# Nanobody mutants against the laf1 SWIRM domain

The binder, a 117-residue nanobody, covers a largely helical surface on the SWIRM domain of *Schizosaccharomyces pombe* laf1, where aromatic and aliphatic side chains lie among charged ones.

Target sequence: LRSEWKGPPLDLSNDENRHLLHPAELQLAATLRLPCLVYLDNKRRIFAEWHNRRTQGLSFRKTDAQRASRVDVNKASRLWKAFHDEGFFDD

Starting nanobody: QWQLVESGGGLVQAGGSLRLSCTASGFTLGSYDVGWYRQTAGNEREWVAFILNRVDTVYADSVKGRFTISRDNAKNTVYLQMNSLKPEDTAVYYCAARVFEIRRSSWGQGTPVTVSS

Folding the sequences together gives this model.
């Protein structure tokens, strides 16, 4: 059995903080069933960990993002992949 | 065509201040993440500061407490306020926007900053 995230997207149309997310981020948050503030908190945690590891000359892997996050492993992995594929961790 | 343009660099004495600007044209900065980088001759570009989702800021250790990144959406501009400047801050400074719908921007010409002792 595959251990994949399933379920309908969260309706974020009335989230008080929806305007802080880019439309693509809002779609990602909805798909992962994260309220906007939870999405933002975890984005900040992942980016802070990435910068900290770069300063130490260390690689930044999916497991590093998972450890920095306060959401489940599958959601953290999906966030990492979305950011990685957009080139956020390049340079 | 959209682009980011850096300005505000110049020559300044150690201990002085400068404010750099990163202005978008052809698109609205809005909720885009924006970062400042700098590069000295013969070295790789290094990260300086990010502003995430309009509000959250992250800084390199070498500039914490001295540099402040901020955003003015009415002017479609992100600023880097650089205080207590040191000769090691001498570099060409570049900005870039990083969001899902935009590939990493091509680097522009940048804005040179020279800090003399």
């Amino acid at each position: 059995l595959r251990s994949e995230w399933k379920g309908p997207p969260l309706d974020l149309s009335n989230d008080e903080n929806r305007h802080l997310l880019h439309p693509a981020e809002l779609q990602l948050a909805a798909t992962l069933r994260l309220p906007c503030l939870v999405y933002l908190d975890n984005k900040r945690r992942i980016f802070a960990e990435w910068h900290n590891r770069r300063t130490q000359g260390l690689s930044f892997r999916k497991t590093d993002a998972q450890r920095a996050s306060r959401v489940d492993v599958n959601k953290a992995s999906r966030l990492w992949k979305a950011f990685h594929d957009e080139g956020f961790f390049d340079d | 065509q959209w682009q980011l343009v850096e300005s505000g660099g110049g020559l300044v004495q150690a201990g002085g201040s400068l404010r750099l600007s990163c202005t978008a044209s052809g698109f609205t900065l809005g909720s885009y993440d924006v970062g400042w980088y700098r590069q000295t001759a013969g070295n790789e570009r290094e990260w300086v500061a990010f502003i995430l989702n309009r509000v959250d800021t992250v800084y390199a250790d070498s500039v914490k407490g001295r540099f402040t990144i901020s955003r003015d959406n009415a002017k479609n501009t992100v600023y880097l306020q650089m205080n207590s400047l040191k000769p090691e801050d001498t570099a060409v400074y570049y900005c870039a926007a990083r969001v899902f719908e935009i590939r990493r921007s091509s680097w522009g010409q940048g804005t040179p900053v020279t800090v003399s002792s």

Numbering is sequential along each chain and follows no antibody scheme. All structures and effects described here are computed predictions, untested by experiment. Each mutant is made from and ranked against the current lead, initially the starting nanobody.

## 1. F50H, R54P, D56R and F100L

In the binder's CDR2, F50 rests on target H51, R54 grazes target H19, and D56 lies against target R44. F100, in CDR3, contacts target A24, E25, L28, F83 and E86. The mutant is expected to bind more weakly than the current lead. It cannot be placed reliably on the target, and the loss cannot be assigned to any one mutation.

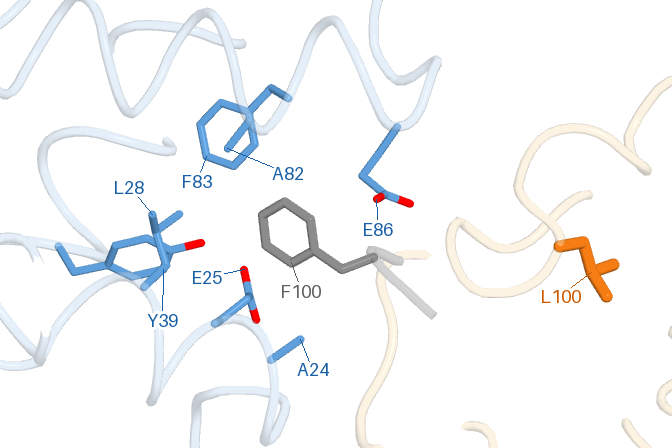
F100L is overlaid on the earlier pose, with the old side chain gray, the new one orange, and target residues including A24, L28 and F83 blue. Here and below, any dashes link polar atoms that lie close in one sampled model; the text counts only contacts that most of the models share.

## 2. F100R

Arginine replaces the binder's ring beside target A24, L28 and F83. This mutation is predicted to lower affinity, and no dependable pose emerges. Although target E25 and E86 are nearby, a positive charge apparently does not make up for lost aromatic packing.

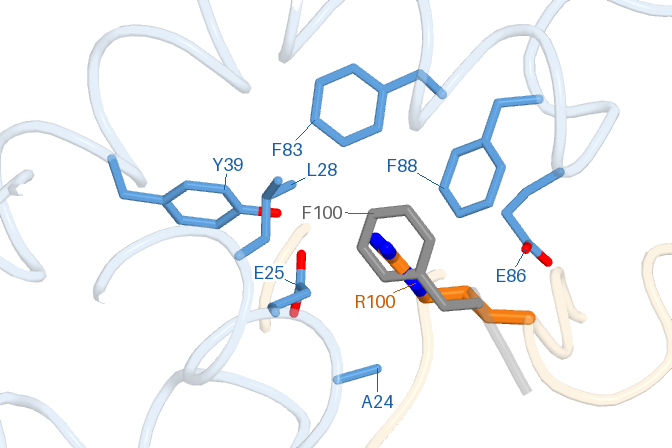
F100R is superimposed on the earlier pose near target E25, F83 and E86.

## 3. D56Y and F100N

Tyrosine replaces the aspartate beside target R44, and a small amide replaces the ring against target L28 and F83. Computed affinity falls far below that of the current lead. The binding geometry is uncertain; lost nonpolar contact at binder position 100 is a plausible cause, though D56Y may contribute.

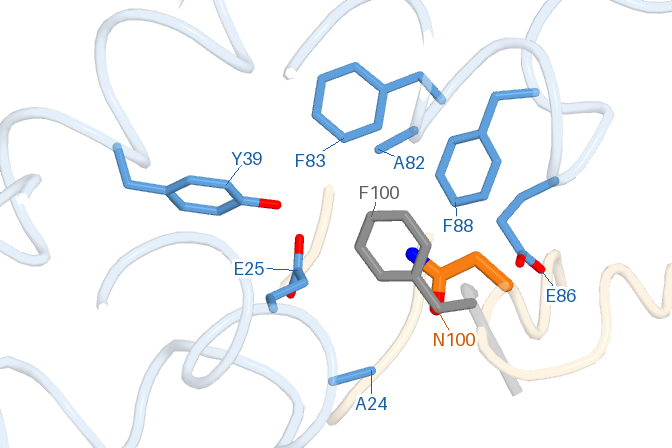
F100N is laid over the earlier pose among target A24, E25, F83 and E86.

## 4. D56G

This mutation removes the binder side chain that lies against target R44. Relative to the current lead, D56G is predicted to bind worse. Its contacts are unresolved, but glycine may loosen CDR2 while leaving no side chain to meet the target.

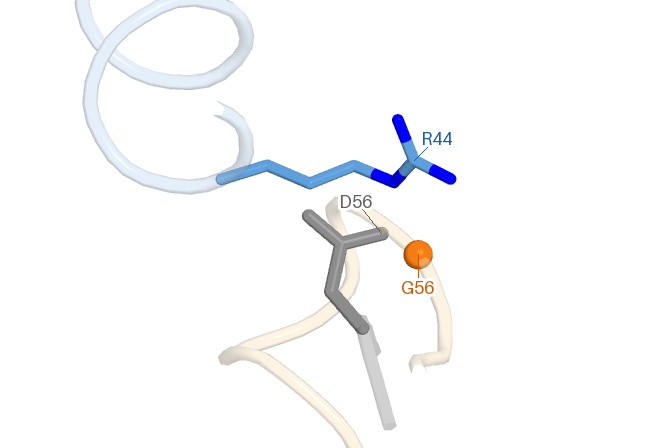
D56G is shown beside target R44.

## 5. F100G

Glycine removes the whole side chain with which the binder reaches target A24, E25, L28, F83 and E86. Against the current lead, predicted binding is far weaker. No pose is well supported, but this single mutation suggests that bulk at position 100 helps anchor the binder.

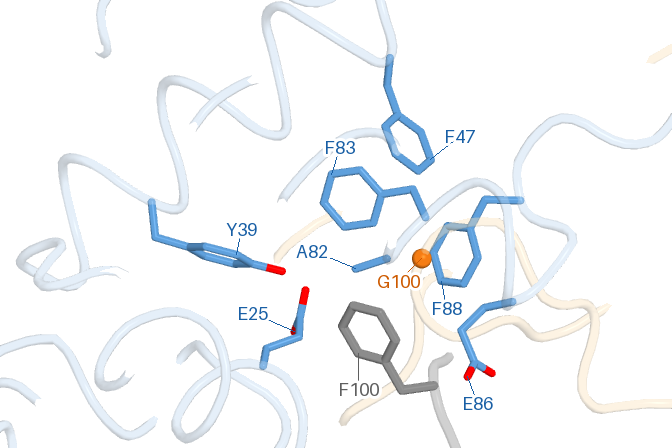
F100G is placed on the earlier pose, facing target E25, F83, E86 and F88.

## 6. S31Y

Binder S31, in CDR1, hydrogen-bonds to the backbone of target H22. The S31Y mutant is expected to bind more strongly, and it becomes the current lead. The tyrosine lies across target L21, H22 and P23. This broader contact seems to outweigh the loss of the serine's hydrogen bond, and of packing by binder Y32 and F100 on target H22 and L28, respectively.

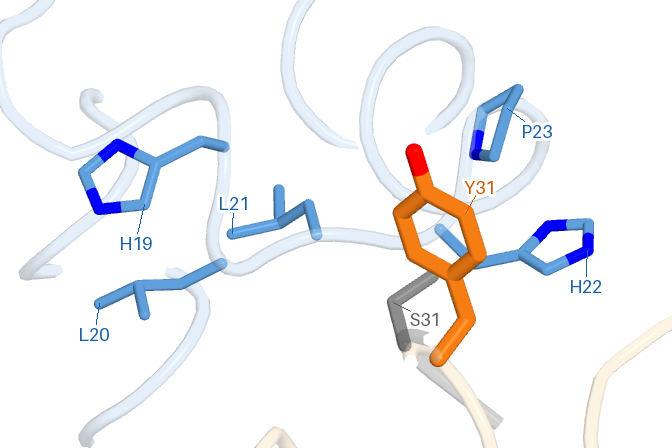
S31Y is shown along target H19 through P23.

## 7. Y31N and D33E

Binder Y31 covers target L21 through P23, while binder D33 forms a salt bridge with target K43 near the like-charged target E25. Together the mutations lower predicted affinity and leave the pose uncertain. Asparagine may give up the ring's packing, and the longer glutamate may misplace its charge.

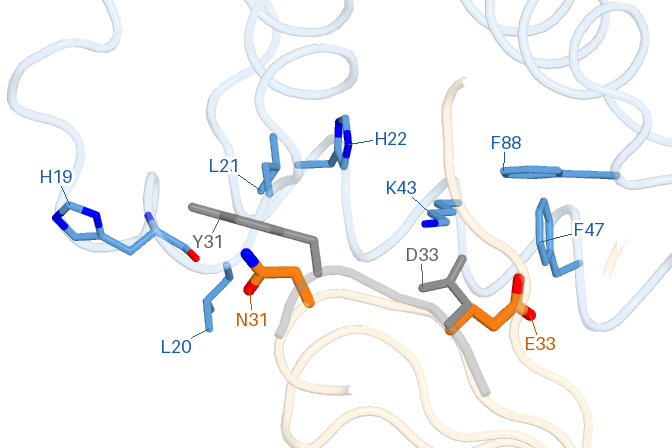
Y31N and D33E appear with target L21, H22, K43 and F47.

## 8. V55S and R98K

Binder V55 touches target L20. Binder R98 rests on target F88, hydrogen-bonds to the target backbone at G87, F88 and D90, and pairs with target D91. Modelled affinity decreases relative to the current lead. Without a reliable pose, lost nonpolar contact and lysine's more limited hydrogen bonding both remain possible causes.

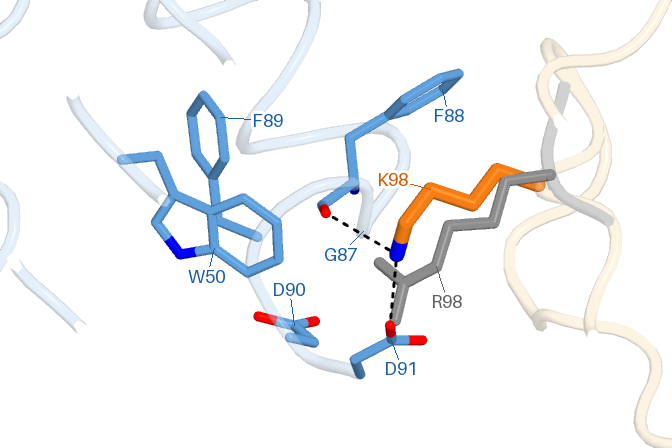
R98K is shown near target W50 and G87 through D91.

## 9. Y31L, D33W, N53F and R103K

Binder Y31 covers target L21 through P23, and binder D33 and R103 pair with target K43 and D90, respectively. Binder N53 hydrogen-bonds to target E25, K43 and the L20 backbone. Relative to the current lead, this mutant is predicted to bind far worse. Its placement is unclear, but large rings at positions 33 and 53 would likely disrupt the polar network around target K43.

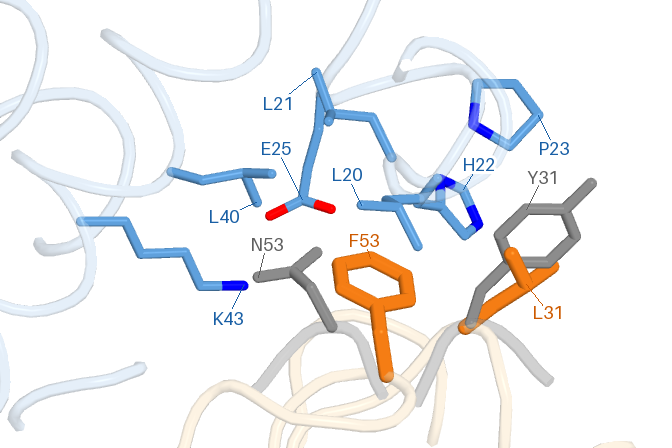
N53F and Y31L are overlaid on the earlier pose near target L20, H22, E25 and K43.

## 10. V58I and S105Y

Binder V58, in CDR2, touches target A48, whereas S105, in CDR3, has no steady partner. Predicted binding is far stronger, and the double mutant becomes the current lead. I58 reaches target R44 and F47 as well as A48, Y105 only brushes target D91, and binder R103 loses its salt bridge to target D90. Fuller packing by isoleucine is a plausible explanation, but neither mutation is tested alone.

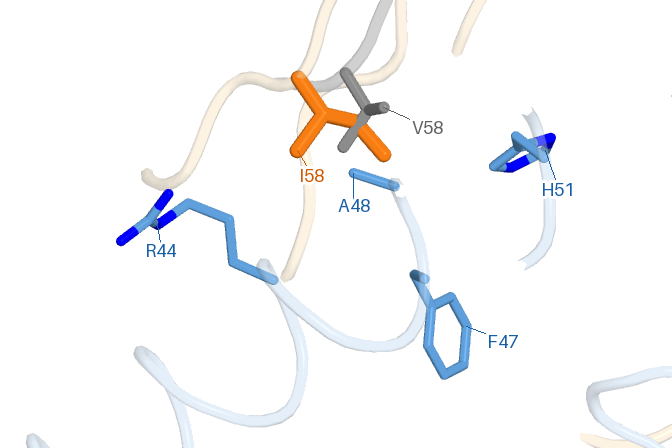
V58I is shown against target R44, F47, A48 and H51.

## 11. F100W

Binder F100 now contacts target H22, A24, E86 and F88. The F100W mutant is expected to bind more weakly than the current lead. Tryptophan keeps those partners and adds target E25, while binder R98 trades a backbone hydrogen bond at target F88 for one at E86. Binder R103 gains a salt bridge to target E86, and binder L52 leaves target F47. In these surroundings, the larger ring may force a costly rearrangement.

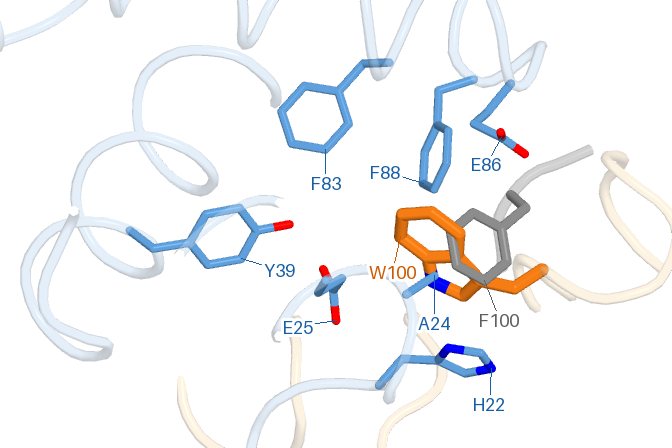
F100W appears among target H22, A24, E25, E86 and F88.

## 12. V55L and R103N

Binder V55 rests on target L20, and binder R103 hydrogen-bonds to the target backbone at G87, F88 and D90. The mutations sharply lower predicted affinity, and no trustworthy pose results. Asparagine may be too short to reach the target loop, or leucine may crowd target L20.

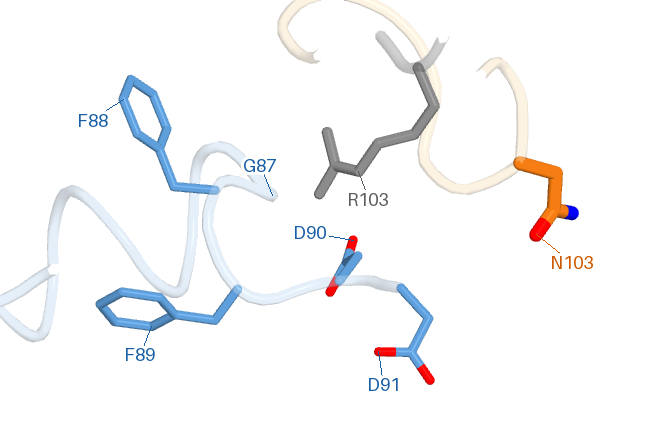
R103N is superimposed on the earlier pose beside target G87 through D91.

## 13. D33E, N53T, I58V and E101G

Binder D33 and N53 both engage target K43, binder I58 covers target R44, F47 and A48, and binder E101 shares a backbone hydrogen bond with target E86. Computed affinity drops far below that of the current lead. The new contacts are unknown, but the mutations may weaken polar and nonpolar patches at once.

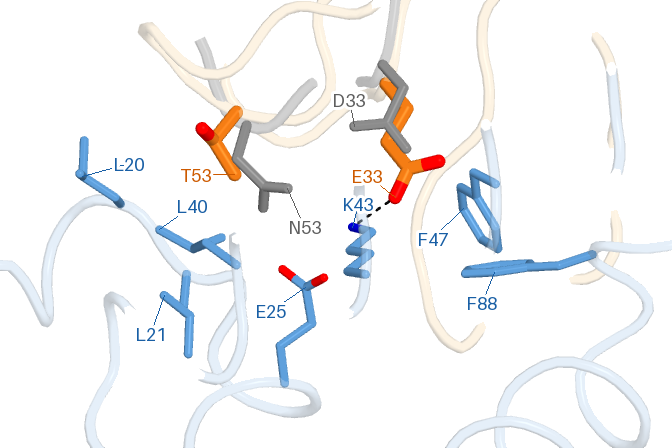
N53T and D33E are shown with target L20, E25, L40 and K43.

## 14. L52M

Binder L52, in CDR2, sits against target R44 and F47. Relative to the current lead, L52M is predicted to bind far worse. Methionine keeps the same partners, binder F50 gains target F47, and binder R54 takes over from V55 on target L20. These contacts do not explain so large a loss, though branched leucine may fit more snugly.

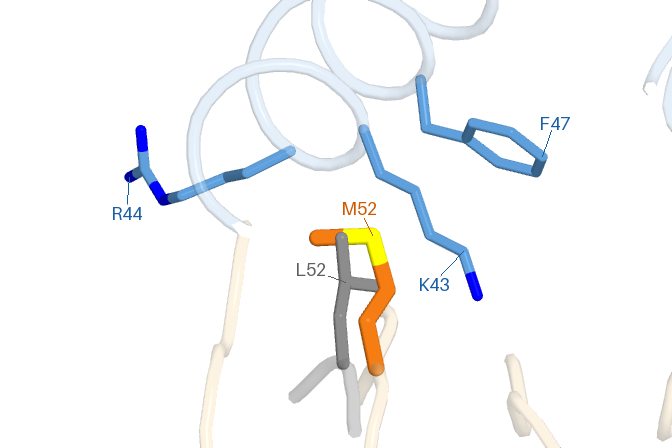
L52M is shown beside target K43, R44 and F47.

## 15. D56A, R98K, V99A and F100W

Binder D56 touches target R44, and binder V99 touches target H22. Binder R98 contacts target W50 and the F88 backbone, close to the like-charged target R54. Binder F100 meets target H22, A24, E86 and F88. Predicted binding is far stronger, and all four mutations pass into the current lead.

W100 keeps the old ring's partners, adds target E25, L28, A82 and F83, and hydrogen-bonds to E25. K98 bonds to the target E86 backbone and rests on target G87 and F88, A99 grazes target F88, and A56 meets target L40. In the binder framework, Y37 gains target H51 and R54, and E46 gains target T55. Since F100W alone ranks worse, smaller neighbours may let the indole settle deeper, although individual contributions cannot be separated.

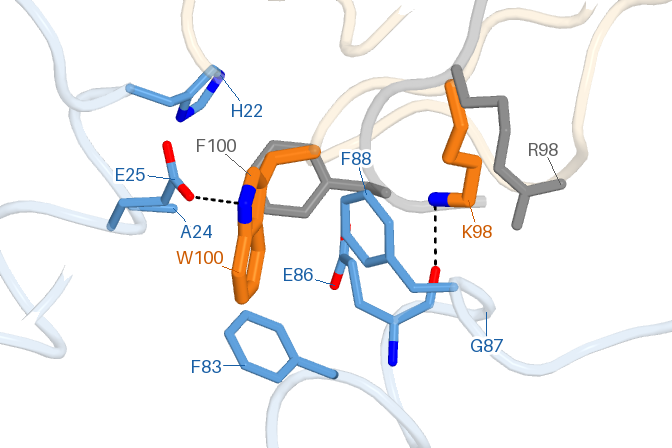
F100W and R98K appear with target E25, F83, E86, G87 and F88.

## 16. N53P

Binder N53 hydrogen-bonds to target E25, K43 and the L20 backbone, and touches target L40. The N53P mutant is expected to bind far more weakly than the current lead. Proline merely rests on target L20, binder Y31 loses target P23, and binder Y37 loses contacts with target H51 and R54. Removal of the amide's hydrogen bonds is the likely cause, perhaps compounded by a distorted loop.

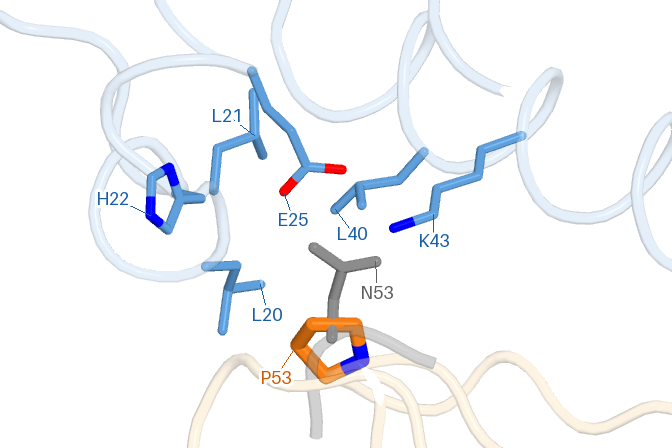
N53P is shown near target L20, E25, L40 and K43.

## 17. D33F and V55Y

Binder D33 forms the salt bridge to target K43, and binder V55 lies on target L20. The mutations greatly lower predicted affinity. F33 meets target F47 and F88, and Y55 stays on target L20, but the binder framework loses packing on target A48, R54 and T55. The new aromatic contacts probably fail to replace the salt bridge, though the bulkier Y55 may also matter.

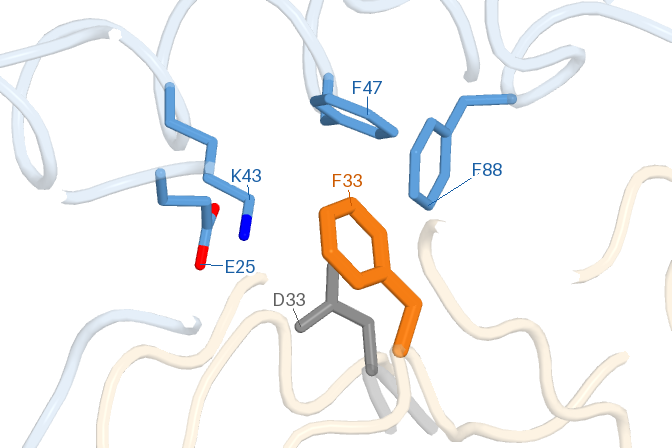
D33F is shown with target E25, K43, F47 and F88.

## The final design and what the predictions favor

Mutant 15 ranks highest, with predicted binding far stronger than that of the starting nanobody and a confidently modelled interface. It carries S31Y, D56A, V58I, R98K, V99A, F100W and S105Y.

Final sequence: QWQLVESGGGLVQAGGSLRLSCTASGFTLGYYDVGWYRQTAGNEREWVAFILNRVATIYADSVKGRFTISRDNAKNTVYLQMNSLKPEDTAVYYCAAKAWEIRRYSWGQGTPVTVSS

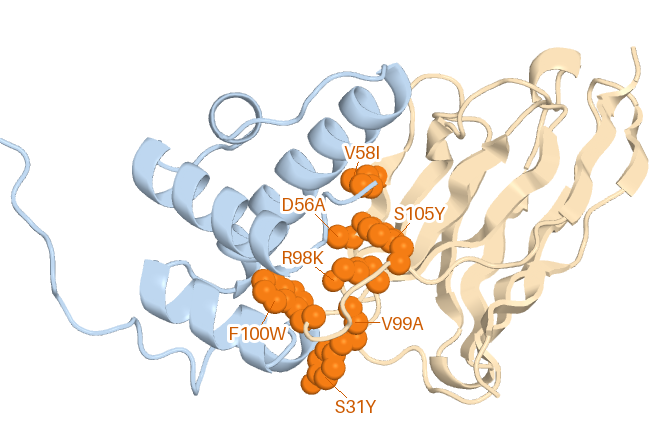
The final complex shows the target in pale blue and the binder in pale orange, with side chains that differ from the start as orange spheres.

The predictions favor an aromatic anchor at binder position 100, between the target helices bearing A24 and F83. Tryptophan is favored there only in the combination with A56, K98 and A99. They also favor tyrosine at binder position 31, across target L21 through P23, and branched aliphatic side chains, binder L52 and I58, against target R44 and F47.

Around target K43, the favored binder residues are short and polar: D33 for the salt bridge and N53 for hydrogen bonds. The final model is completed by binder V55 on target L20, binder K98 and Y105 at target F88, and framework aromatics Y37 and W47 at target H51.

Single mutations argue against glycine or arginine at binder position 100, glycine at 56, methionine at 52 and proline at 53. Replacing binder D33 or V55 also appears unfavorable, although that evidence comes only from combined mutations.